Student: A phenylalanine on one of the target's helices sits against the binder's only strand. The target is 15-hydroxyprostaglandin dehydrogenase [NAD(+)] from Percomorphaceae: SLKFSLYGTCLHFLLTVALLDINEAAAERPLQALEQQFGAEKTIFLKCDVESEEQIRAAFKKTVETFGGIDILCNNAGILNETSWEKTISINLMGVIRGTYVALEQMNRLSGGRGGVIVNTASMAGIGPFLSCPSYTASKFGVVGFTRAMAAASEASGYGVRFNAVCPGFVQTDLMTNIPVRLGQFSNLTAAAHQLVDVMGMVAVSDVAAAALELLTDNTKNGEALLVLQSGNMYMQFPSFNPTQNKPL

The starting minibinder has 70 residues: VDDFFRNRDAPSQVIVIVAITFSDSPDDGGISTDEALRRVEEAEADDDVYVSDALLMVLYLLVALKKALS

In silico complex, binder last:
Amino acid sequence: SLKFSLYGTCLHFLLTVALLDINEAAAERPLQALEQQFGAEKTIFLKCDVESEEQIRAAFKKTVETFGGIDILCNNAGILNETSWEKTISINLMGVIRGTYVALEQMNRLSGGRGGVIVNTASMAGIGPFLSCPSYTASKFGVVGFTRAMAAASEASGYGVRFNAVCPGFVQTDLMTNIPVRLGQFSNLTAAAHQLVDVMGMVAVSDVAAAALELLTDNTKNGEALLVLQSGNMYMQFPSFNPTQNKPL
Amino acid sequence: VDDFFRNRDAPSQVIVIVAITFSDSPDDGGISTDEALRRVEEAEADDDVYVSDALLMVLYLLVALKKALS
């Protein structure tokens, strides 16, 4: 176990957890599991719509009042529905931005916070385009870009907060349910979408969790995008801006 | 089939916030990490109990984080 001494006192890490979700009914069983794992006084559930800055602020305020601070944030909200491009952007990208900025008010060492780690759930679609899912792709490229920019800003400014993105491939999630309906005007690409899933394979939910854990616990990781595929995990490389390399030959 | 849509059509918008504190006593009030992991795996496999994959990922992550920090 992780321990250290302060004036001869052995100290232990204790975790307190706030679970924020718009869907109270779906959270009922997971909350019970969390309460059993951590203790009822160590867990809270807060109904929160990530499209609402007001609800996000209220939830974070309650969390800080209850637990005394914030050390880790996982922005994991997401939808895949090409019939609802504005909602896709509002949830997948703006939800991450809203959650991140509100959390940073509490976590930023320059303003009295303790620092910490933020992991944002992007996607393989944040690295390259998905056929049939342009607005989803746009939102996830935005999450990756935002995460990398925040990591750079944090390092330059001294926030004491690391920022990383986990980028799952195809996972058996609610996002994959009802594919023809979710593709909207791109539903003619349903067969191509299924073929891509067949070729790439599926990633277990536990594999995504293990990747997120790596990003949370490895202090050398800041500004990383960790791709999680059935074939294995990969830290993505990004081109650096270099005007001389972009000149026409 | 009919139960396929119980709570599954409502999108999950999970944000997880963790605060880490220090105590001069060990946390011995919960189930073991191995039992917690077993329960998450049982929920994942149980077709009669719906837990979104996003929430399952969070459960697995939090159990693993607790193990890594304890």
């Amino acid at each position: 176990s992780l321990k250290f001494s302060l004036y001869g006192t052995c100290l232990h890490f204790l975790l307190t957890v706030a679970l924020l979700d718009i869907n109270e009914a779906a959270a009922e069983r997971p909350l019970q599991a969390l309460e059993q794992q951590f203790g009822a006084e160590k867990t809270i559930f807060l109904k929160c719509d990530v499209e609402s800055e007001e609800q996000i602020r209220a939830a974070f305020k309650k969390t800080v009042e209850t637990f005394g601070g914030i050390d880790i944030l996982c922005n994991n909200a997401g939808i895949l529905n090409e019939t609802s491009w504005e909602k896709t952007i509002s949830i997948n990208l703006m939800g991450v931005i809203r959650g991140t900025y509100v959390a940073l008010e509490q976590m930023n060492r320059l303003s009295g916070g303790r620092g910490g780690v933020i992991v944002n759930t992007a996607s393989m679609a944040g690295i390259g385009p998905f056929l049939s899912c342009p607005s989803y792709t746009a939102s996830k490229f935005g999450v990756v870009g935002f995460t990398r920019a925040m990591a750079a800003a944090s390092e330059a400014s001294g926030y004491g907060v690391r920022f990383n993105a986990v980028c799952p491939g195809f996972v058996q999630t609610d996002l994959m349910t009802n594919i023809p309906v979710r593709l909207g005007q791109f539903s003619n690409l349903t067969a191509a979408a299924h073929q891509l899933v067949d070729v790439m394979g599926m990633v277990a939910v536990s594999d995504v969790a293990a990747a997120a854990l790596e990003l949370l616990t490895d202090n050398t990781k800041n500004g990383e995008a960790l791709l999680v595929l059935q074939s294995g995990n990969m830290y993505m490389q990004f081109p650096s801006f270099n005007p001389t390399q972009n000149k026409p030959l | 089939v009919d139960d396929f849509f119980r709570n599954r059509d409502a999108p999950s918008q999970v944000i997880v916030i963790v605060a880490i504190t220090f105590s001069d006593s060990p946390d011995d009030g919960g189930i073991s990490t191995d039992e917690a992991l077993r329960r998450v795996e049982e929920a994942e496999a149980d077709d009669d109990v719906y837990v979104s994959d996003a929430l399952l990922m969070v459960l697995y992550l939090l159990v693993a984080l607790k193990k890594a920090l304890s």

How should I read its variants?

Tutor: Every structure and binding outcome here is computed, not measured. Each variant is compared with the parent, meaning the best design so far.

Student: What does lysine in place of Ala68 do in the binder's second helix?

Tutor: It is predicted to be harmless, but no better, so alanine stays. Alanine only grazes target Leu2, while lysine reaches target Leu213 and Thr217. Hydrogen bonds lost from binder Asp53 and Ser70 may offset that gain.

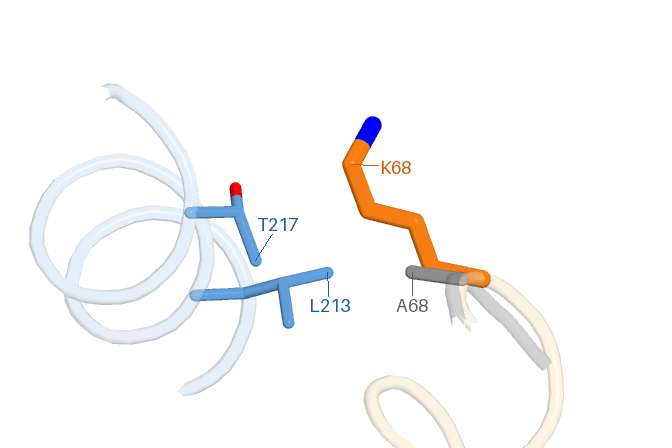
Lysine (new, orange) in place of Ala68 (old, gray), with target Leu213 and Thr217 (blue). Throughout, dashed lines are the polar contacts of just the one model drawn; the text goes by what most predictions agree on, which may be fewer bonds.

Student: And tryptophan in place of Ile17, in the strand?

Tutor: Computed binding goes down. Isoleucine nestles among target Leu20, Phe60, Thr63 and Ile70. The variant cannot be placed reliably, perhaps because tryptophan is too bulky for this pocket.

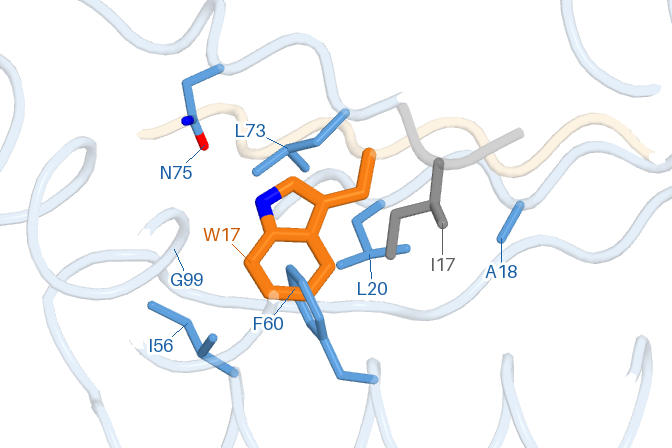
Tryptophan in place of Ile17, overlaid on the parent's pose near target Leu20, Phe60 and Leu73.

Student: What about alanine in place of Tyr60, in the second helix?

Tutor: The calculation disfavors it. Tyrosine rests against target Ser206, and losing the ring may remove useful packing, but the variant's position is too uncertain to tell.

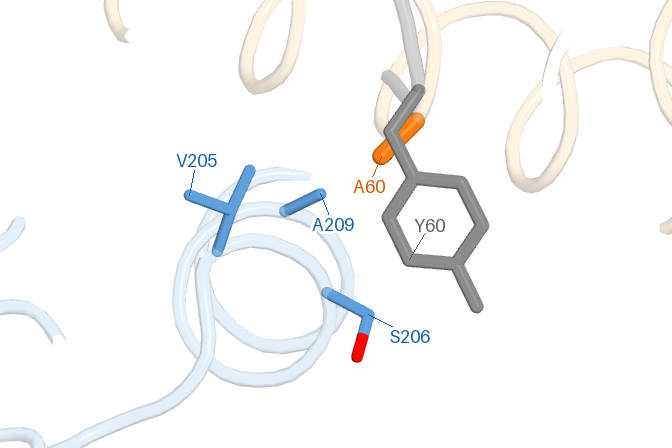
Alanine in place of Tyr60, with target Val205, Ser206 and Ala209.

Student: Suppose the strand has valine in place of Ile15, and the second helix alanine in place of Leu55?

Tutor: The pair is predicted to be harmful. Ile15 touches target Leu20 and Val50, while Leu55 meets target Leu19, Ala26 and Pro30. Both edits trim hydrophobic surface, but no dependable complex emerges, and this variant cannot separate their effects.

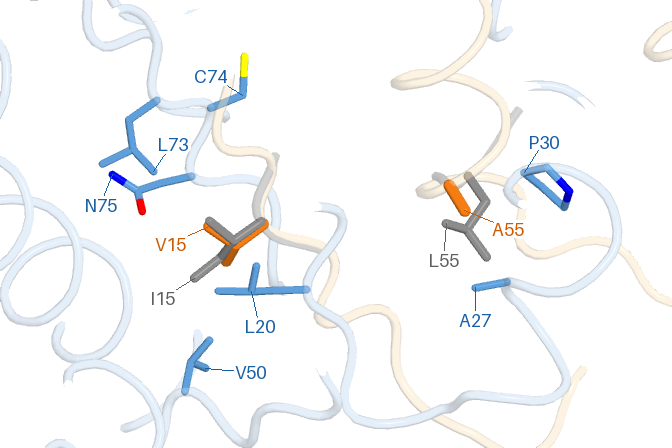
Valine in place of Ile15 and alanine in place of Leu55, with target Leu20, Pro30 and Val50.

Student: How does proline in place of Phe22 fare, at the strand's end?

Tutor: Computed binding goes up sharply, and this becomes the parent. Phenylalanine lies against target Phe4, Leu11 and Phe13, whereas proline meets target Tyr7 and Cys10. Binder Ser23 also gains packing against target His12. Proline restricts the backbone, which may suit the point where strand turns into loop.

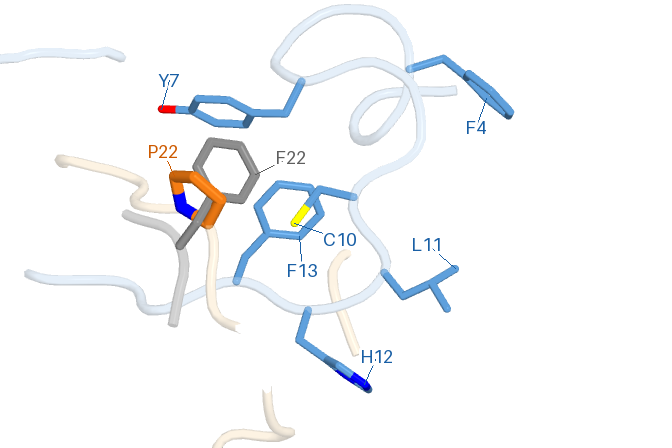
Proline in place of Phe22, with target Phe4, Tyr7, Cys10 and Phe13.

Student: What of asparagine in place of Asp9, in a loop, together with alanine in place of Leu55?

Tutor: That variant is disfavored by the calculation. Binder position 9 has little contact either way. Ala55 still touches target Pro30 but no longer reaches Leu19 or Ala26. That lost packing is a plausible cause, though the edit is not isolated.

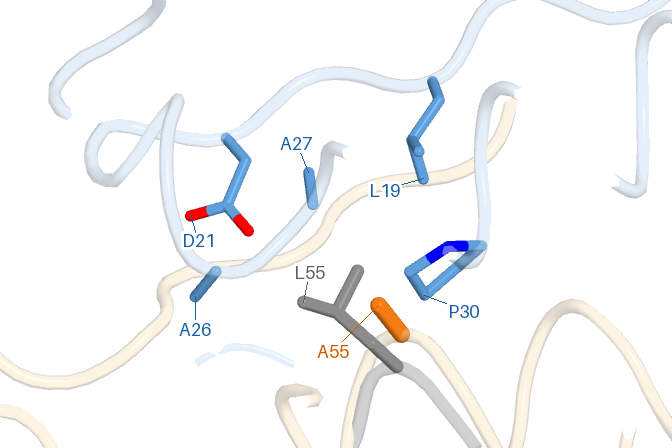
Alanine in place of Leu55, with target Leu19, Ala26 and Pro30.

Student: And arginine in place of Ala19, in the strand?

Tutor: It is predicted to be very helpful and is carried forward. Arginine preserves the backbone pairing with target Thr16. It adds a salt bridge to target Asp71, a hydrogen bond to the backbone of target Gly68, and packing against target Phe67, Gly69 and Arg114. These gains apparently outweigh the nearby positive charge of Arg114.

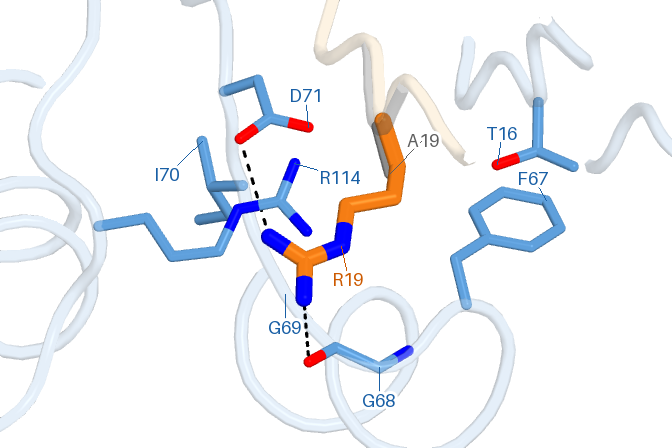
Arginine in place of Ala19, with target Phe67, Gly68, Asp71 and Arg114.

Student: What happens with proline in place of Gln13, in the loop before the strand?

Tutor: Computed binding goes down steeply. Glutamine hydrogen-bonds with target Asp21 and Val50 and fits against target Ile22, Ala77 and Ile91. Proline makes only glancing contact, probably because it lacks both glutamine's reach and any hydrogen-bond donor.

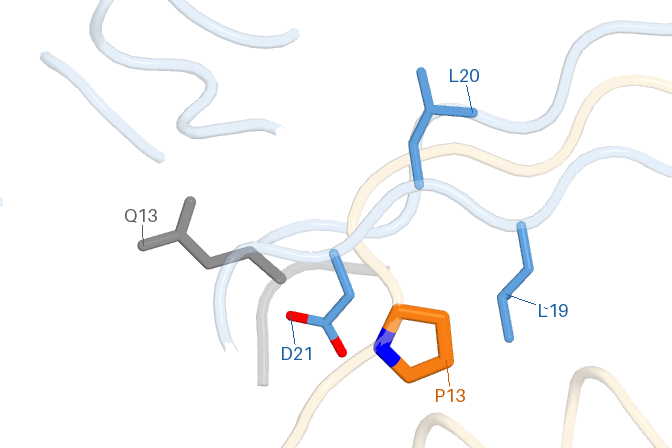
Proline in place of Gln13, with the parent overlaid on the new pose near target Leu19, Leu20 and Asp21.

Student: How about leucine in place of Ile17, plus leucine in place of Ala43 in the first helix?

Tutor: The calculation favors the pair, and both enter the parent. Leu17 occupies the same pocket, trading target Leu20 for Ala18 and Leu73. Leu43 reaches target Arg29, where alanine has no lasting contact. Either or both could be responsible.

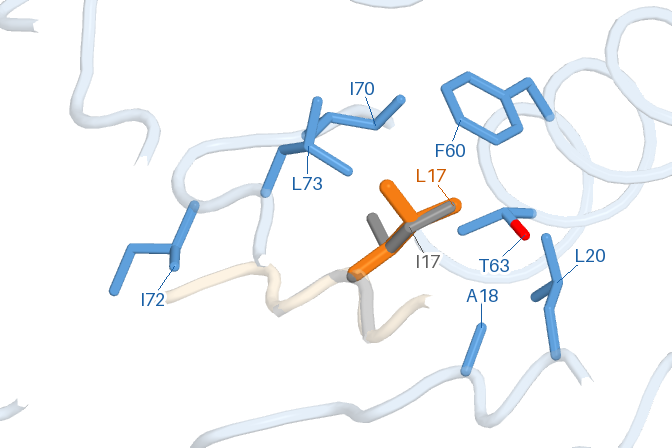
Leucine in place of Ile17, with target Ala18, Phe60, Ile70 and Leu73.

Student: What does valine in place of Ile15 do alone?

Tutor: Computed binding holds steady, and the parent keeps isoleucine. Valine loses target Val50 and Phe60 but retains backbone pairing and packing with target Leu20. This points toward Leu55 as the costly loss in the earlier pair, although the parent differs.

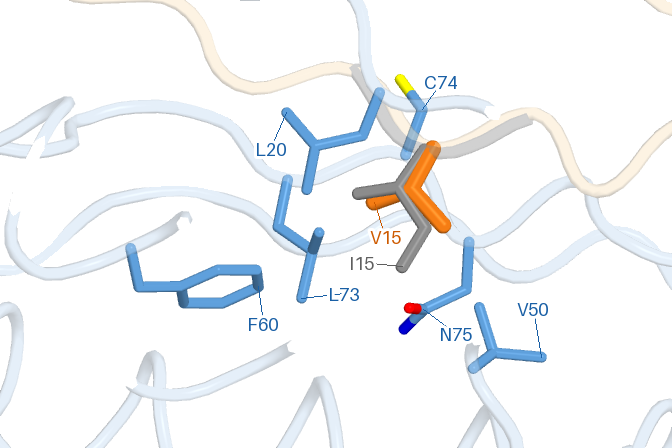
Valine in place of Ile15, with target Leu20, Val50 and Phe60.

Student: And tyrosine in place of Thr21, in the strand?

Tutor: It is predicted to be harmless and is not adopted. Both residues pair with the backbone of target Leu14. Tyrosine adds packing against target Leu14, Leu15, Thr16 and Lys42, yet the extra contact brings no evident benefit.

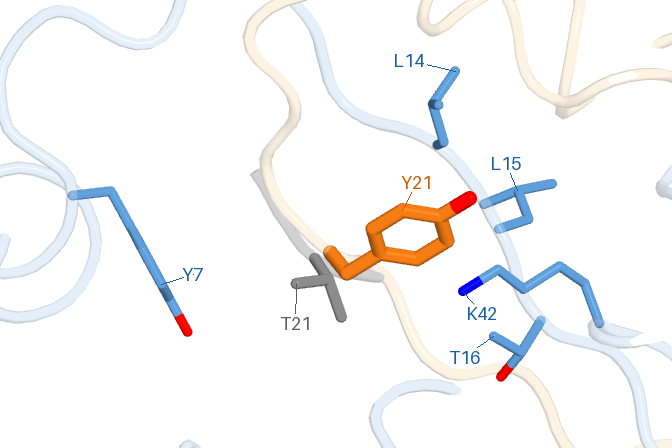
Tyrosine in place of Thr21, with target Leu14, Leu15, Thr16 and Lys42.

Student: What about glutamine in place of Pro11, in a loop?

Tutor: The calculation has no real preference, so proline remains. Either residue merely skims target Asp21, Ile22 and Asn23.

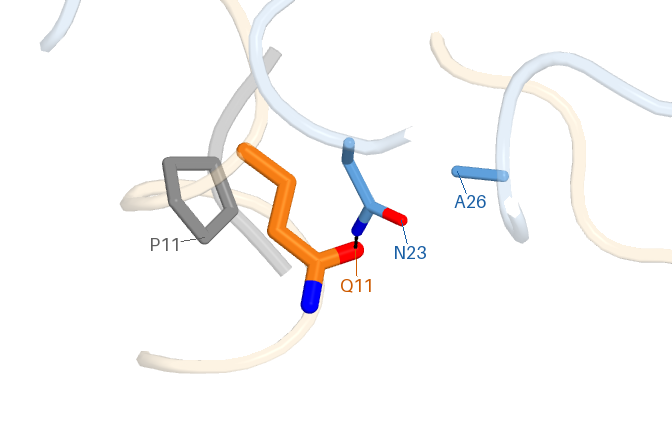
Glutamine in place of Pro11, with target Asn23 and Ala26.

Student: Suppose we take phenylalanine in place of Leu17, with phenylalanine in place of Leu59 in the second helix?

Tutor: Together they are predicted to be harmful. Phe17 keeps leucine's contacts and adds target Leu20, while Phe59 loses target Ala33. Binder Ile15, Val18 and Leu43 also shed contacts. The rings may disturb nearby packing, but neither can be blamed alone.

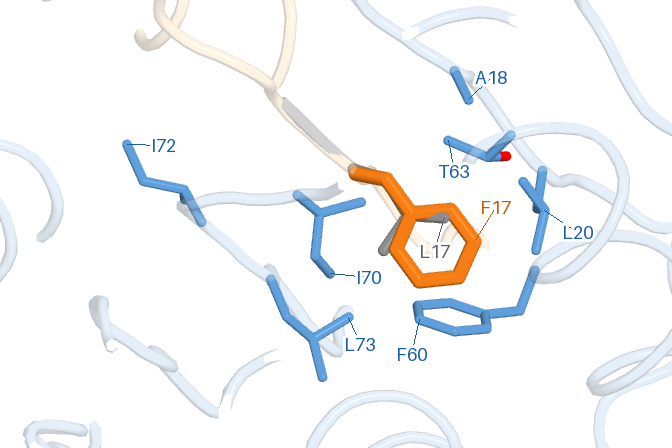
Phenylalanine in place of Leu17, with target Leu20, Phe60 and Leu73.

Student: How does serine in place of Asp53 fare, in the second helix?

Tutor: Computed binding is about the same, and aspartate stays. Serine loosens the contacts with target Val171 and Val205, suggesting that they contribute little.

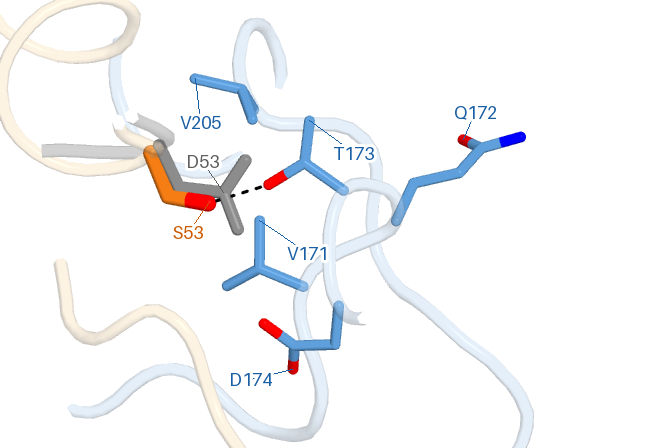
Serine in place of Asp53, with target Val171, Thr173 and Val205.

Student: And asparagine in place of Gly30, in a loop?

Tutor: It is neither favored nor disfavored, so the parent stands. Both residues only brush target Gln36 and Gln37.

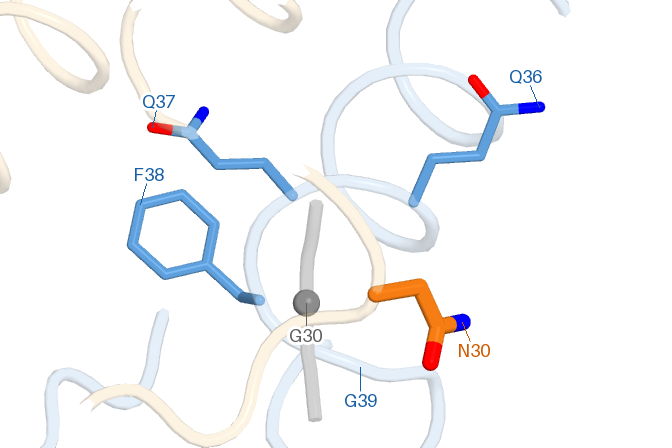
Asparagine in place of Gly30, with target Gln36 and Gln37.

Student: What follows from valine in place of Ile20, in the strand?

Tutor: The edit is predicted to be harmless, without being carried forward. Valine trades target Leu6 for Leu15 and loses a hydrogen bond to target Tyr7. It keeps target Phe13 and the backbone's bonds to target Asp71 and Arg114, which may be enough.

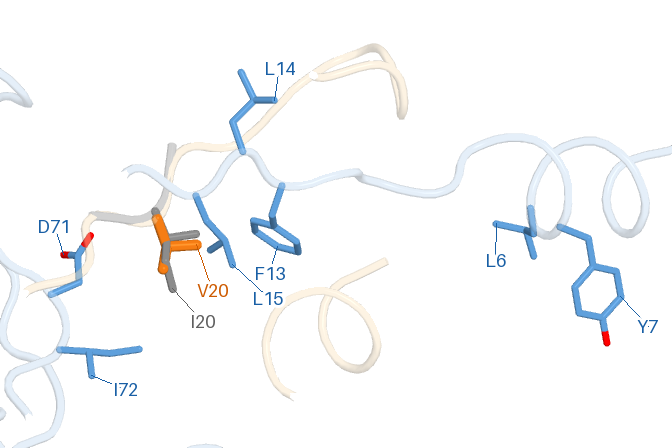
Valine in place of Ile20, with target Leu6, Phe13, Leu15 and Asp71.

Student: And leucine in place of Val49, in the loop between the helices?

Tutor: Computed binding hardly moves, so valine stays. Both lean on target Arg29, and the longer side chain finds no new partner.

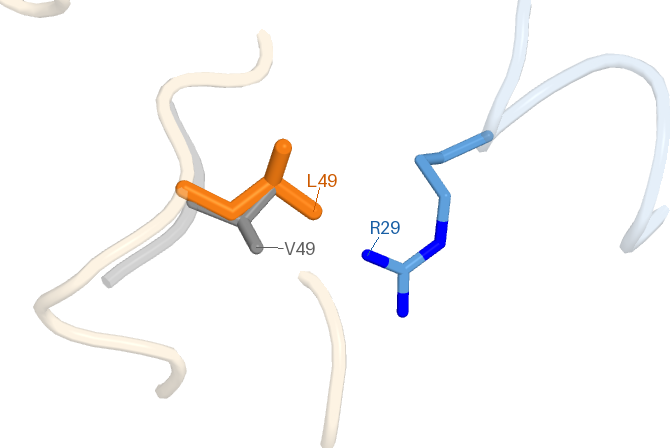
Leucine in place of Val49, with target Arg29.

Student: Which design comes out best overall?

Tutor: The one with proline in place of Phe22, arginine in place of Ala19, and leucine in place of both Ile17 and Ala43. Its modelled interface is confident, and its predicted binding is far better than the starting design's. Its sequence is: VDDFFRNRDAPSQVIVLVRITPSDSPDDGGISTDEALRRVEELEADDDVYVSDALLMVLYLLVALKKALS

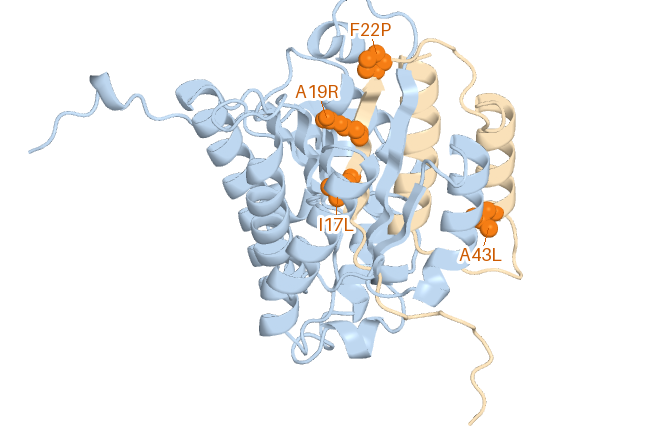
The final complex, with the target pale blue, the binder pale orange and side chains that differ from the start as orange spheres.

Student: So what does this target want from a binder?

Tutor: The predictions favor a strand that pairs its backbone with two target strands, around Leu14 to Leu20 and Asp71 to Cys74. Along the binder strand, they favor a medium aliphatic side chain at 17 facing target Phe60, arginine at 19 reaching target Asp71, and proline at 22, with hydrogen-bonding Gln13 leading in.

The binder's second helix supplies a hydrophobic face, with Leu55, Leu59 and Leu62 near target Pro30 and Leu34, and Met57 and Leu61 near target Ala209. Binder positions 11, 15, 20, 21, 30, 49, 53 and 68 tolerate the single edits described.

In the binder, the predictions argue against proline at 13, tryptophan at 17 and alanine at 60. Less certainly, because those edits come in pairs, they also discourage shrinking Leu55 or putting phenylalanine at both 17 and 59.